Q: The target is glycerol-3-phosphate cytidylyltransferase, with this sequence: MKKSLVITSGHFDPLHVGHIEYLRQAKELATDLLVIVNSDKSTFLKKGYIFMPCIERKEIISSLKYVDKVVTSIDSDSTVIKTVKQVYAKFKHEYERIYFANGGDRCGDVAEKEICDKLGIILVYGLGAKIQSSSSLVKNAIMVV

The starting minibinder is: MSKKERKYLLKQYKYSYKKLKKYYKLAKKTKGKNKEYIKQIFKYTKILVSLNNKLPDVGFEDFD

Modelled complex:
């Protein structure tokens, strides 16, 4: 059986049912799901406050049945570019195919596109965008092969 | 899983999510400075994840 990895990221502060569905959809793309949890610094820069420290957010995310691996972002900005590079370097020999999956807030225009293209990581878009309707999920699940 | 057991767990899931949304709103109003609200968010998030792991997929229609 060929092994594949899907990488996704988020703040998850706080976790809500949309995040859970997003992670479930991400797991369906690959053998293993790795979640990048954004740092407290990055979350604070985005929102101006933190509900839950990164260590607690990681604990919660790692306990979801869909999630195989969790790492904290090493990026200090709003991207996960450095973290994607680090994950790739660590796991590239373990997986035959690596995806980077994105939610609806970054449709088609993600900062990580250049590094993913360089490394041969396949970008996937549209996860979680239509979580309020099961029929919309089917219609909006787009895989570029 | 029995239909009765699933109905019970789903009711608890919806309750936990309702409480999570309540404390999220309270914590937002206090900009994360009220540590009791943060503790409640952590508590109900852990309960929600535990219930999610026990249930078959919880559909979007289960909440509206």
């Amino acid at each position: 059986m060929k092994k594949s990895l899907v990488i996704t990221s988020g703040h998850f502060d706080p976790l809500h049912v949309g995040h859970i569905e997003y992670l479930r959809q991400a797991k369906e793309l690959a053998t293993d799901l790795l979640v990048i949890v954004n740092s407290d610094k990055s979350t604070f820069l985005k929102k101006g406050y933190i509900f839950m420290p990164c260590i607690e957010r990681k604990e919660i995310i790692s306990s979801l049945k869909y999630v195989d691996k969790v790492v904290t972002s090493i990026d200090s900005d709003s991207t996960v570019i450095k973290t994607v590079k680090q994950v790739y370097a660590k796991f590239k020999h373990e997986y035959e195919r690596i995806y980077f999956a994105n939610g609806g807030d970054r449709c088609g225009d993600v900062a990580e596109k250049e590094i993913c293209d360089k490394l041969g990581i396949i970008l996937v878009y549209g996860l979680g965008a239509k979580i309020q309707s099961s029929s919309s999920l089917v219609k909006n699940a787009i895989m570029v092969v | 899983m029995s239909k009765k057991e699933r109905k019970y767990l789903l009711k608890q899931y919806k309750y936990s999510y309702k409480k999570l949304k309540k404390y999220y709103k309270l914590a937002k109003k206090t900009k994360g400075k009220n540590k009791e609200y943060i503790k409640q968010i952590f508590k109900y998030t852990k309960i929600l994840v535990s219930l999610n792991n026990k249930l078959p997929d919880v559909g979007f229609e289960d909440f509206d």

All structures and binding effects here are computed, not measured.

Say whether Y17R with F60W raises predicted binding.

A: It doesn't; predicted binding is about flat. The starting binder has no reliable placement on the target. In the mutant, R17 on helix 1 touches target V17, and W60 in the tail meets target V17, E21 and I131. These contacts bring no clear gain, so the starting design remains the parent sequence.

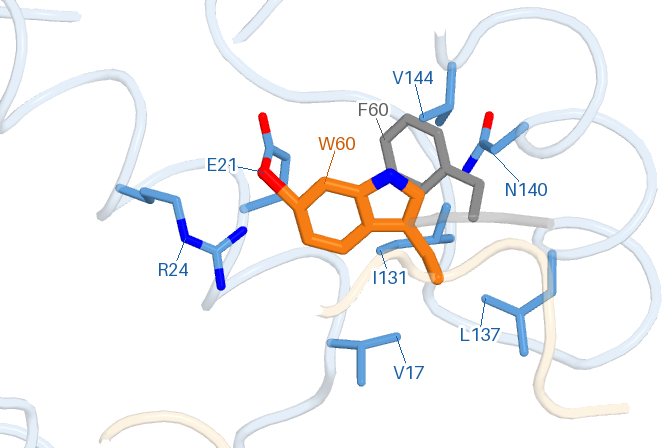
F60W near target V17, E21 and I131, with the old binder overlaid on the new pose; old side chains are gray, new ones orange and target residues blue. Dashes in these pictures mark polar contacts in a single prediction; a bond that most other predictions lack is treated as absent in the text.

Q: If V49Y, N53E and D57Q were made, would binding suffer?

A: Yes, it is predicted to suffer. The mutations enlarge one helix 2 residue, make another acidic and remove a charge from the tail. Neither sequence docks convincingly, so contacts cannot explain the drop.

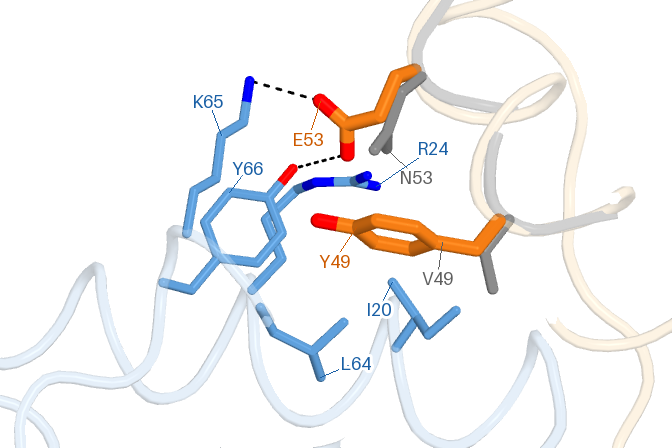
V49Y and N53E near target L64, K65 and Y66, with the old binder overlaid on the new pose.

Q: Which direction does binding move with N53E and F60Q?

A: Downward, in the prediction. Helix 2 gains an acid and the tail loses an aromatic ring, but the placement stays too uncertain to blame either.

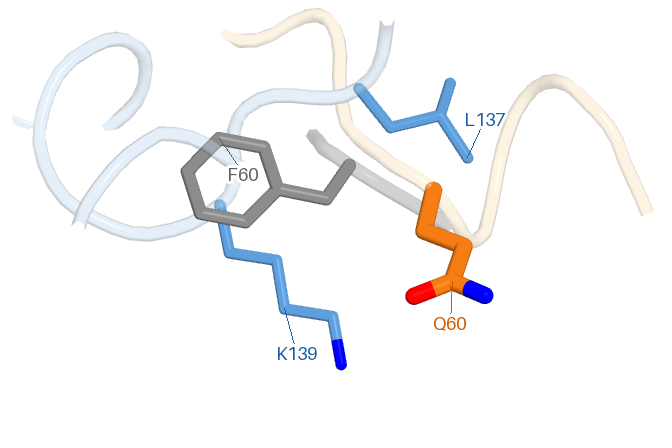
F60Q near target L137 and K139, with the old binder overlaid on the new pose.

Q: Say whether N53D with F60S raises binding.

A: It doesn't; it lowers predicted binding, again without a dependable pose. Every mutant so far with an acid at binder position 53 fares worse, though always alongside other mutations.

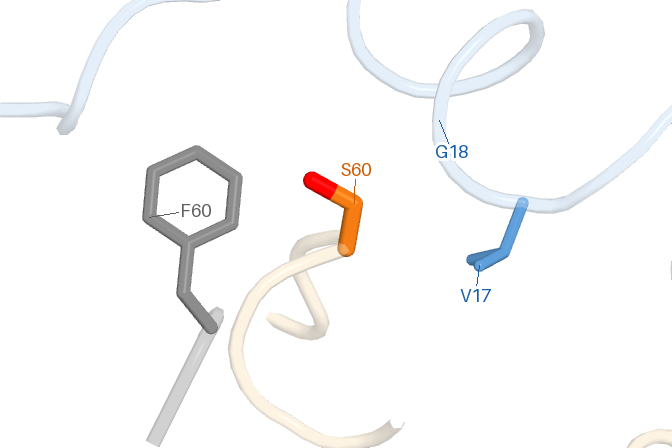
F60S near target V17 and G18, with the old binder overlaid on the new pose.

Q: Would binding suffer with G32N, I41W and L55F?

A: Yes, modelled binding falls. Bulk is added between the helices, on helix 2 and in the tail, but there are no trustworthy contacts to show why it fails to help.

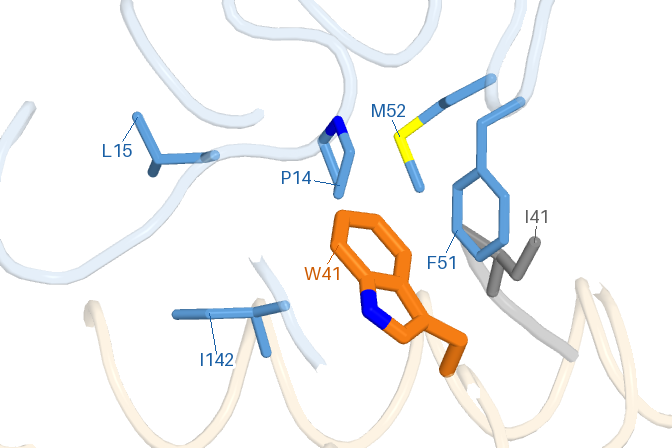
I41W with target P14, F51 and M52.

Q: Which way does binding move with I41M and V58K?

A: Sharply upward, by prediction. The binder now has a well-defined pose, with M41 on helix 2 nestled against target P14, F51 and M52. Flexible, unbranched methionine may fit this nonpolar patch better than isoleucine or bulky tryptophan. K58 in the tail makes no lasting contact, though its contribution cannot be excluded. This mutant becomes the parent sequence.

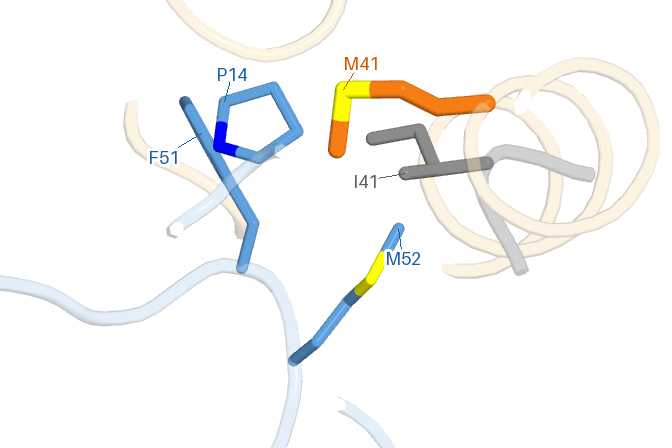
I41M with target P14, F51 and M52.

Q: Say whether T45Q, N52Q and N53D raise binding.

A: They don't; predicted binding falls steeply and the pose becomes unreliable. All three sit on helix 2. In the parent sequence, T45 touches target L15 and I60, N52 hydrogen-bonds to target K65 and Y66, and N53 bonds to the backbone of target S63 and K65. Longer side chains may not fit, and aspartate lacks asparagine's hydrogen-donating amide.

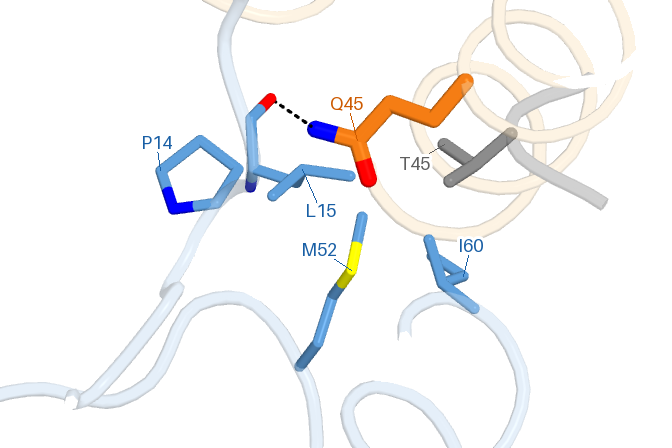
T45Q with target L15, M52 and I60.

Q: If Y24M and I38W were made, would binding suffer?

A: Yes, severely, according to the prediction, and the docking turns uncertain. Y24 on helix 1 normally lies against target P14 and F51, while I38 on helix 2 also meets F51. Losing the ring or crowding that patch could be responsible.

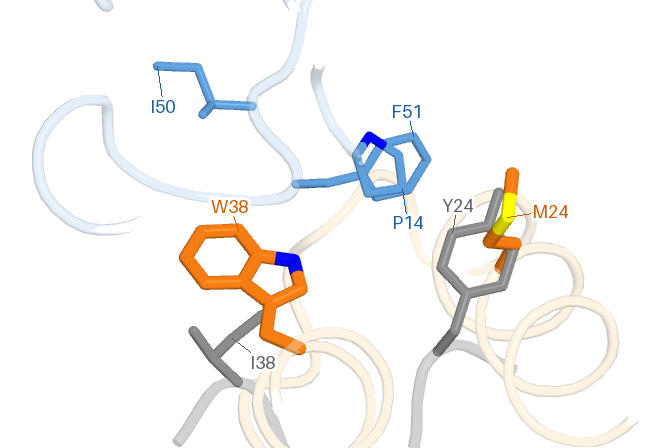
I38W and Y24M with target P14 and F51.

Q: Which direction does binding move with N52L and L55E?

A: Far downward in the model, with no settled pose. Leucine's side chain cannot hydrogen-bond to target Y66, as binder N52 does. Both original residues also bond to target K65 through backbone atoms, an arrangement the mutations may disturb.

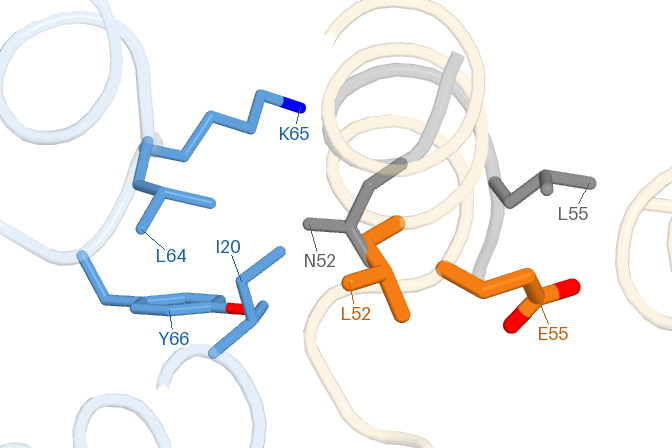
N52L and L55E with target I20, K65 and Y66.

Q: Say whether Y24F with I38W raises binding.

A: It doesn't; predicted binding drops heavily and the placement is again doubtful. Keeping a ring at binder position 24, beside target P14 and F51, is not enough. Suspicion falls on the shared I38W, although both mutants also lose tyrosine's hydroxyl.

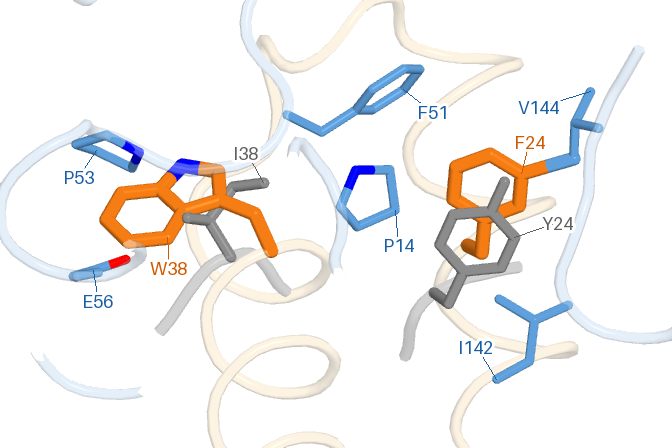
Y24F and I38W with target P14 and F51.

Q: Would binding suffer with A27G, T45S and F60E?

A: No, it is predicted to improve. S45 trades threonine's nonpolar contacts for a hydrogen bond to the backbone of target L15. G27 on helix 1 only grazes target F51, where alanine made fuller contact, and tail position 60 has no persistent partner before or after. The binder shifts, bringing its L20, K28 and L48 against target H16, F51 and V17, respectively. Smaller side chains may let it settle closer. All three mutations enter the parent sequence.

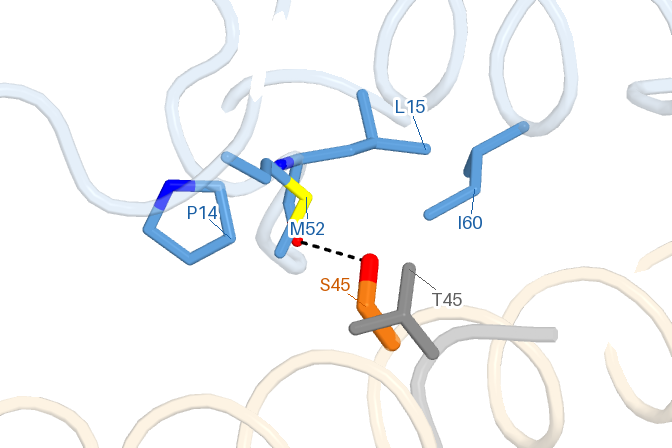
T45S with target P14, L15 and I60.

Q: Which way does binding move with L20F and K31R?

A: Nowhere much; predicted binding stays flat. F20 on helix 1 keeps target H16 and adds P14, while loop residue R31 touches target Y49 as lysine does. The pose shifts and binder L48 loses target V17, perhaps cancelling any gain. The parent sequence stays.

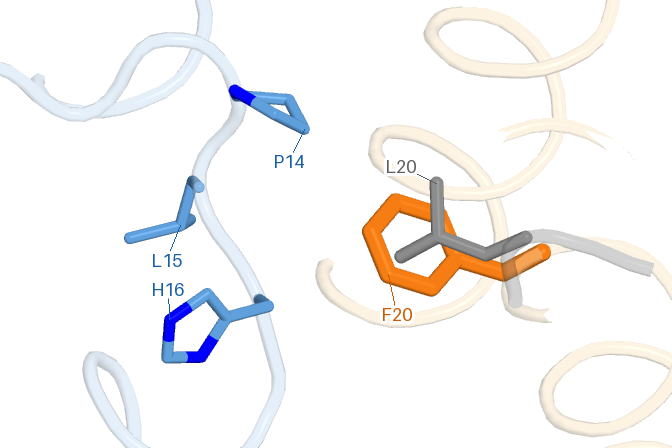
L20F with target P14, L15 and H16.

Q: Say whether F42R with K46R raises binding.

A: It does, in the prediction. On helix 2, R42 gives up phenylalanine's contact with target I60, but still lies along M52 and E56 and forms a salt bridge with E56. R46 keeps target I60 and adds a salt bridge to E59. Pairing with these acids plausibly outweighs binder K28 losing target F51. Both arginines join the parent sequence.

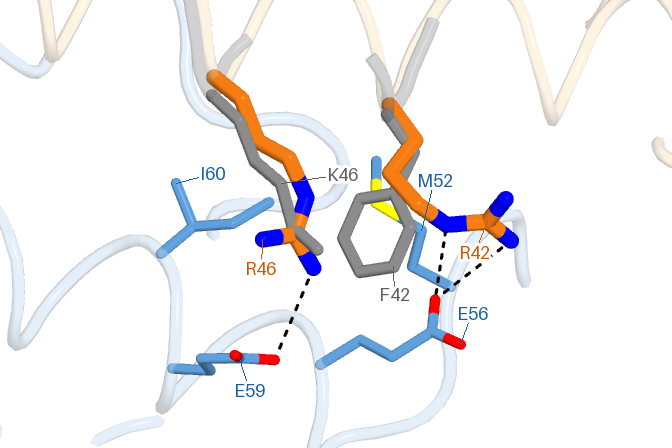
F42R and K46R with target M52, E56, E59 and I60.

Q: If R42K and N53Q were made, would binding suffer?

A: Yes, the predicted loss is large. K42 keeps the salt bridge and touches target M52, but no longer lies snugly along E56. Q53 retains asparagine's contacts with target S63, L64 and K65, while binder N52 loses target I20. These modest differences do not fully explain the fall.

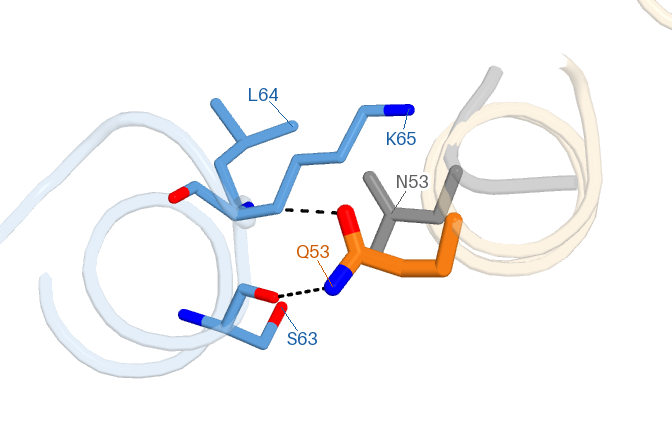
N53Q with target S63, L64 and K65.

Q: Which direction does binding move with Y17F and L55M?

A: It is expected to stay about level. F17 keeps target V17 and adds S134 and V138, and M55 preserves the backbone bond to target K65. However, binder N52 loses its bond to K65 and binder D57 lets go of target Y66, possibly offsetting the gains. Neither mutation is kept.

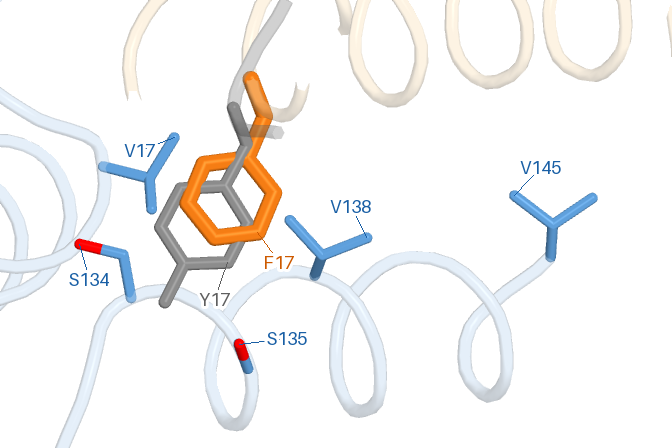
Y17F with target V17, S134 and V138.

Q: Say whether L20A with L48A raises binding.

A: It doesn't; predicted binding drops sharply and the pose is no longer credible. The leucines, one on each helix, cover target H16 and V17. Alanine is probably too short to reach, and may also weaken the binder's own core.

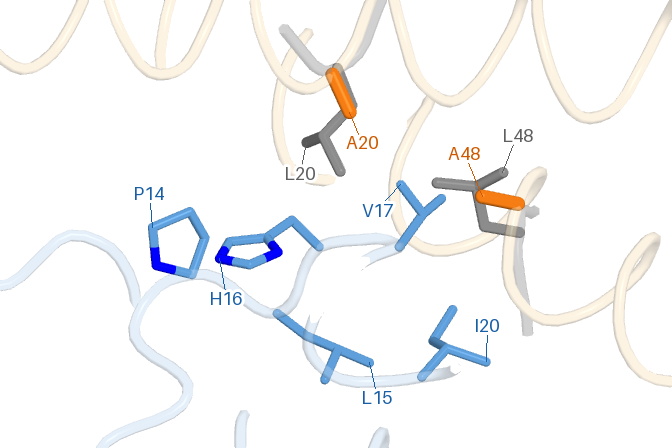
L20A and L48A with target H16 and V17.

Q: Which design is best overall?

A: The one carrying A27G, I41M, F42R, T45S, K46R, V58K and F60E. It has a confidently modelled interface and is predicted to bind far better than the start.

Its sequence is: MSKKERKYLLKQYKYSYKKLKKYYKLGKKTKGKNKEYIKQMRKYSRILVSLNNKLPDKGEEDFD

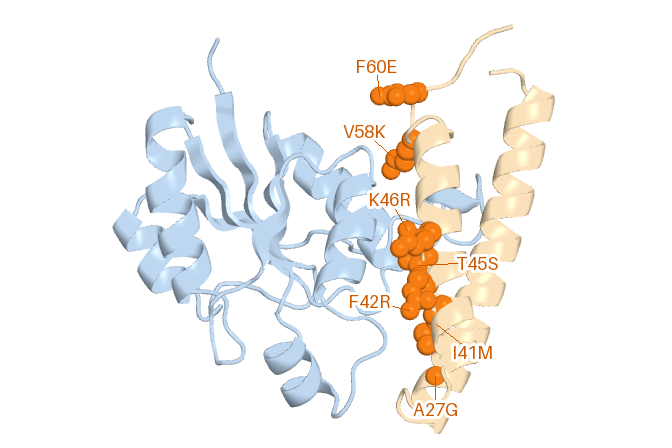
The final complex, with the target pale blue, the binder pale orange and side chains that differ from the start as orange spheres.

Q: What does this target want from a binder?

A: The predictions favor nonpolar cover for target P14 and F51, supplied by binder Y24, I38 and M41, and sizeable hydrophobic residues at binder positions 20 and 48 for target H16 and V17. They favor a small hydroxyl at position 45 for the backbone of target L15, and arginines at 42 and 46 for target E56 and E59. Binder N52 and N53 suit the target loop from S63 to Y66, helped by binder D57, which forms a salt bridge with target K65.

The predictions argue against tryptophan at binder positions 38 or 41, acids at 53, replacing either asparagine, and trimming both leucines. Since the mutations come in groups, these are inferences about individual positions, and extra contacts alone do not guarantee better predicted binding.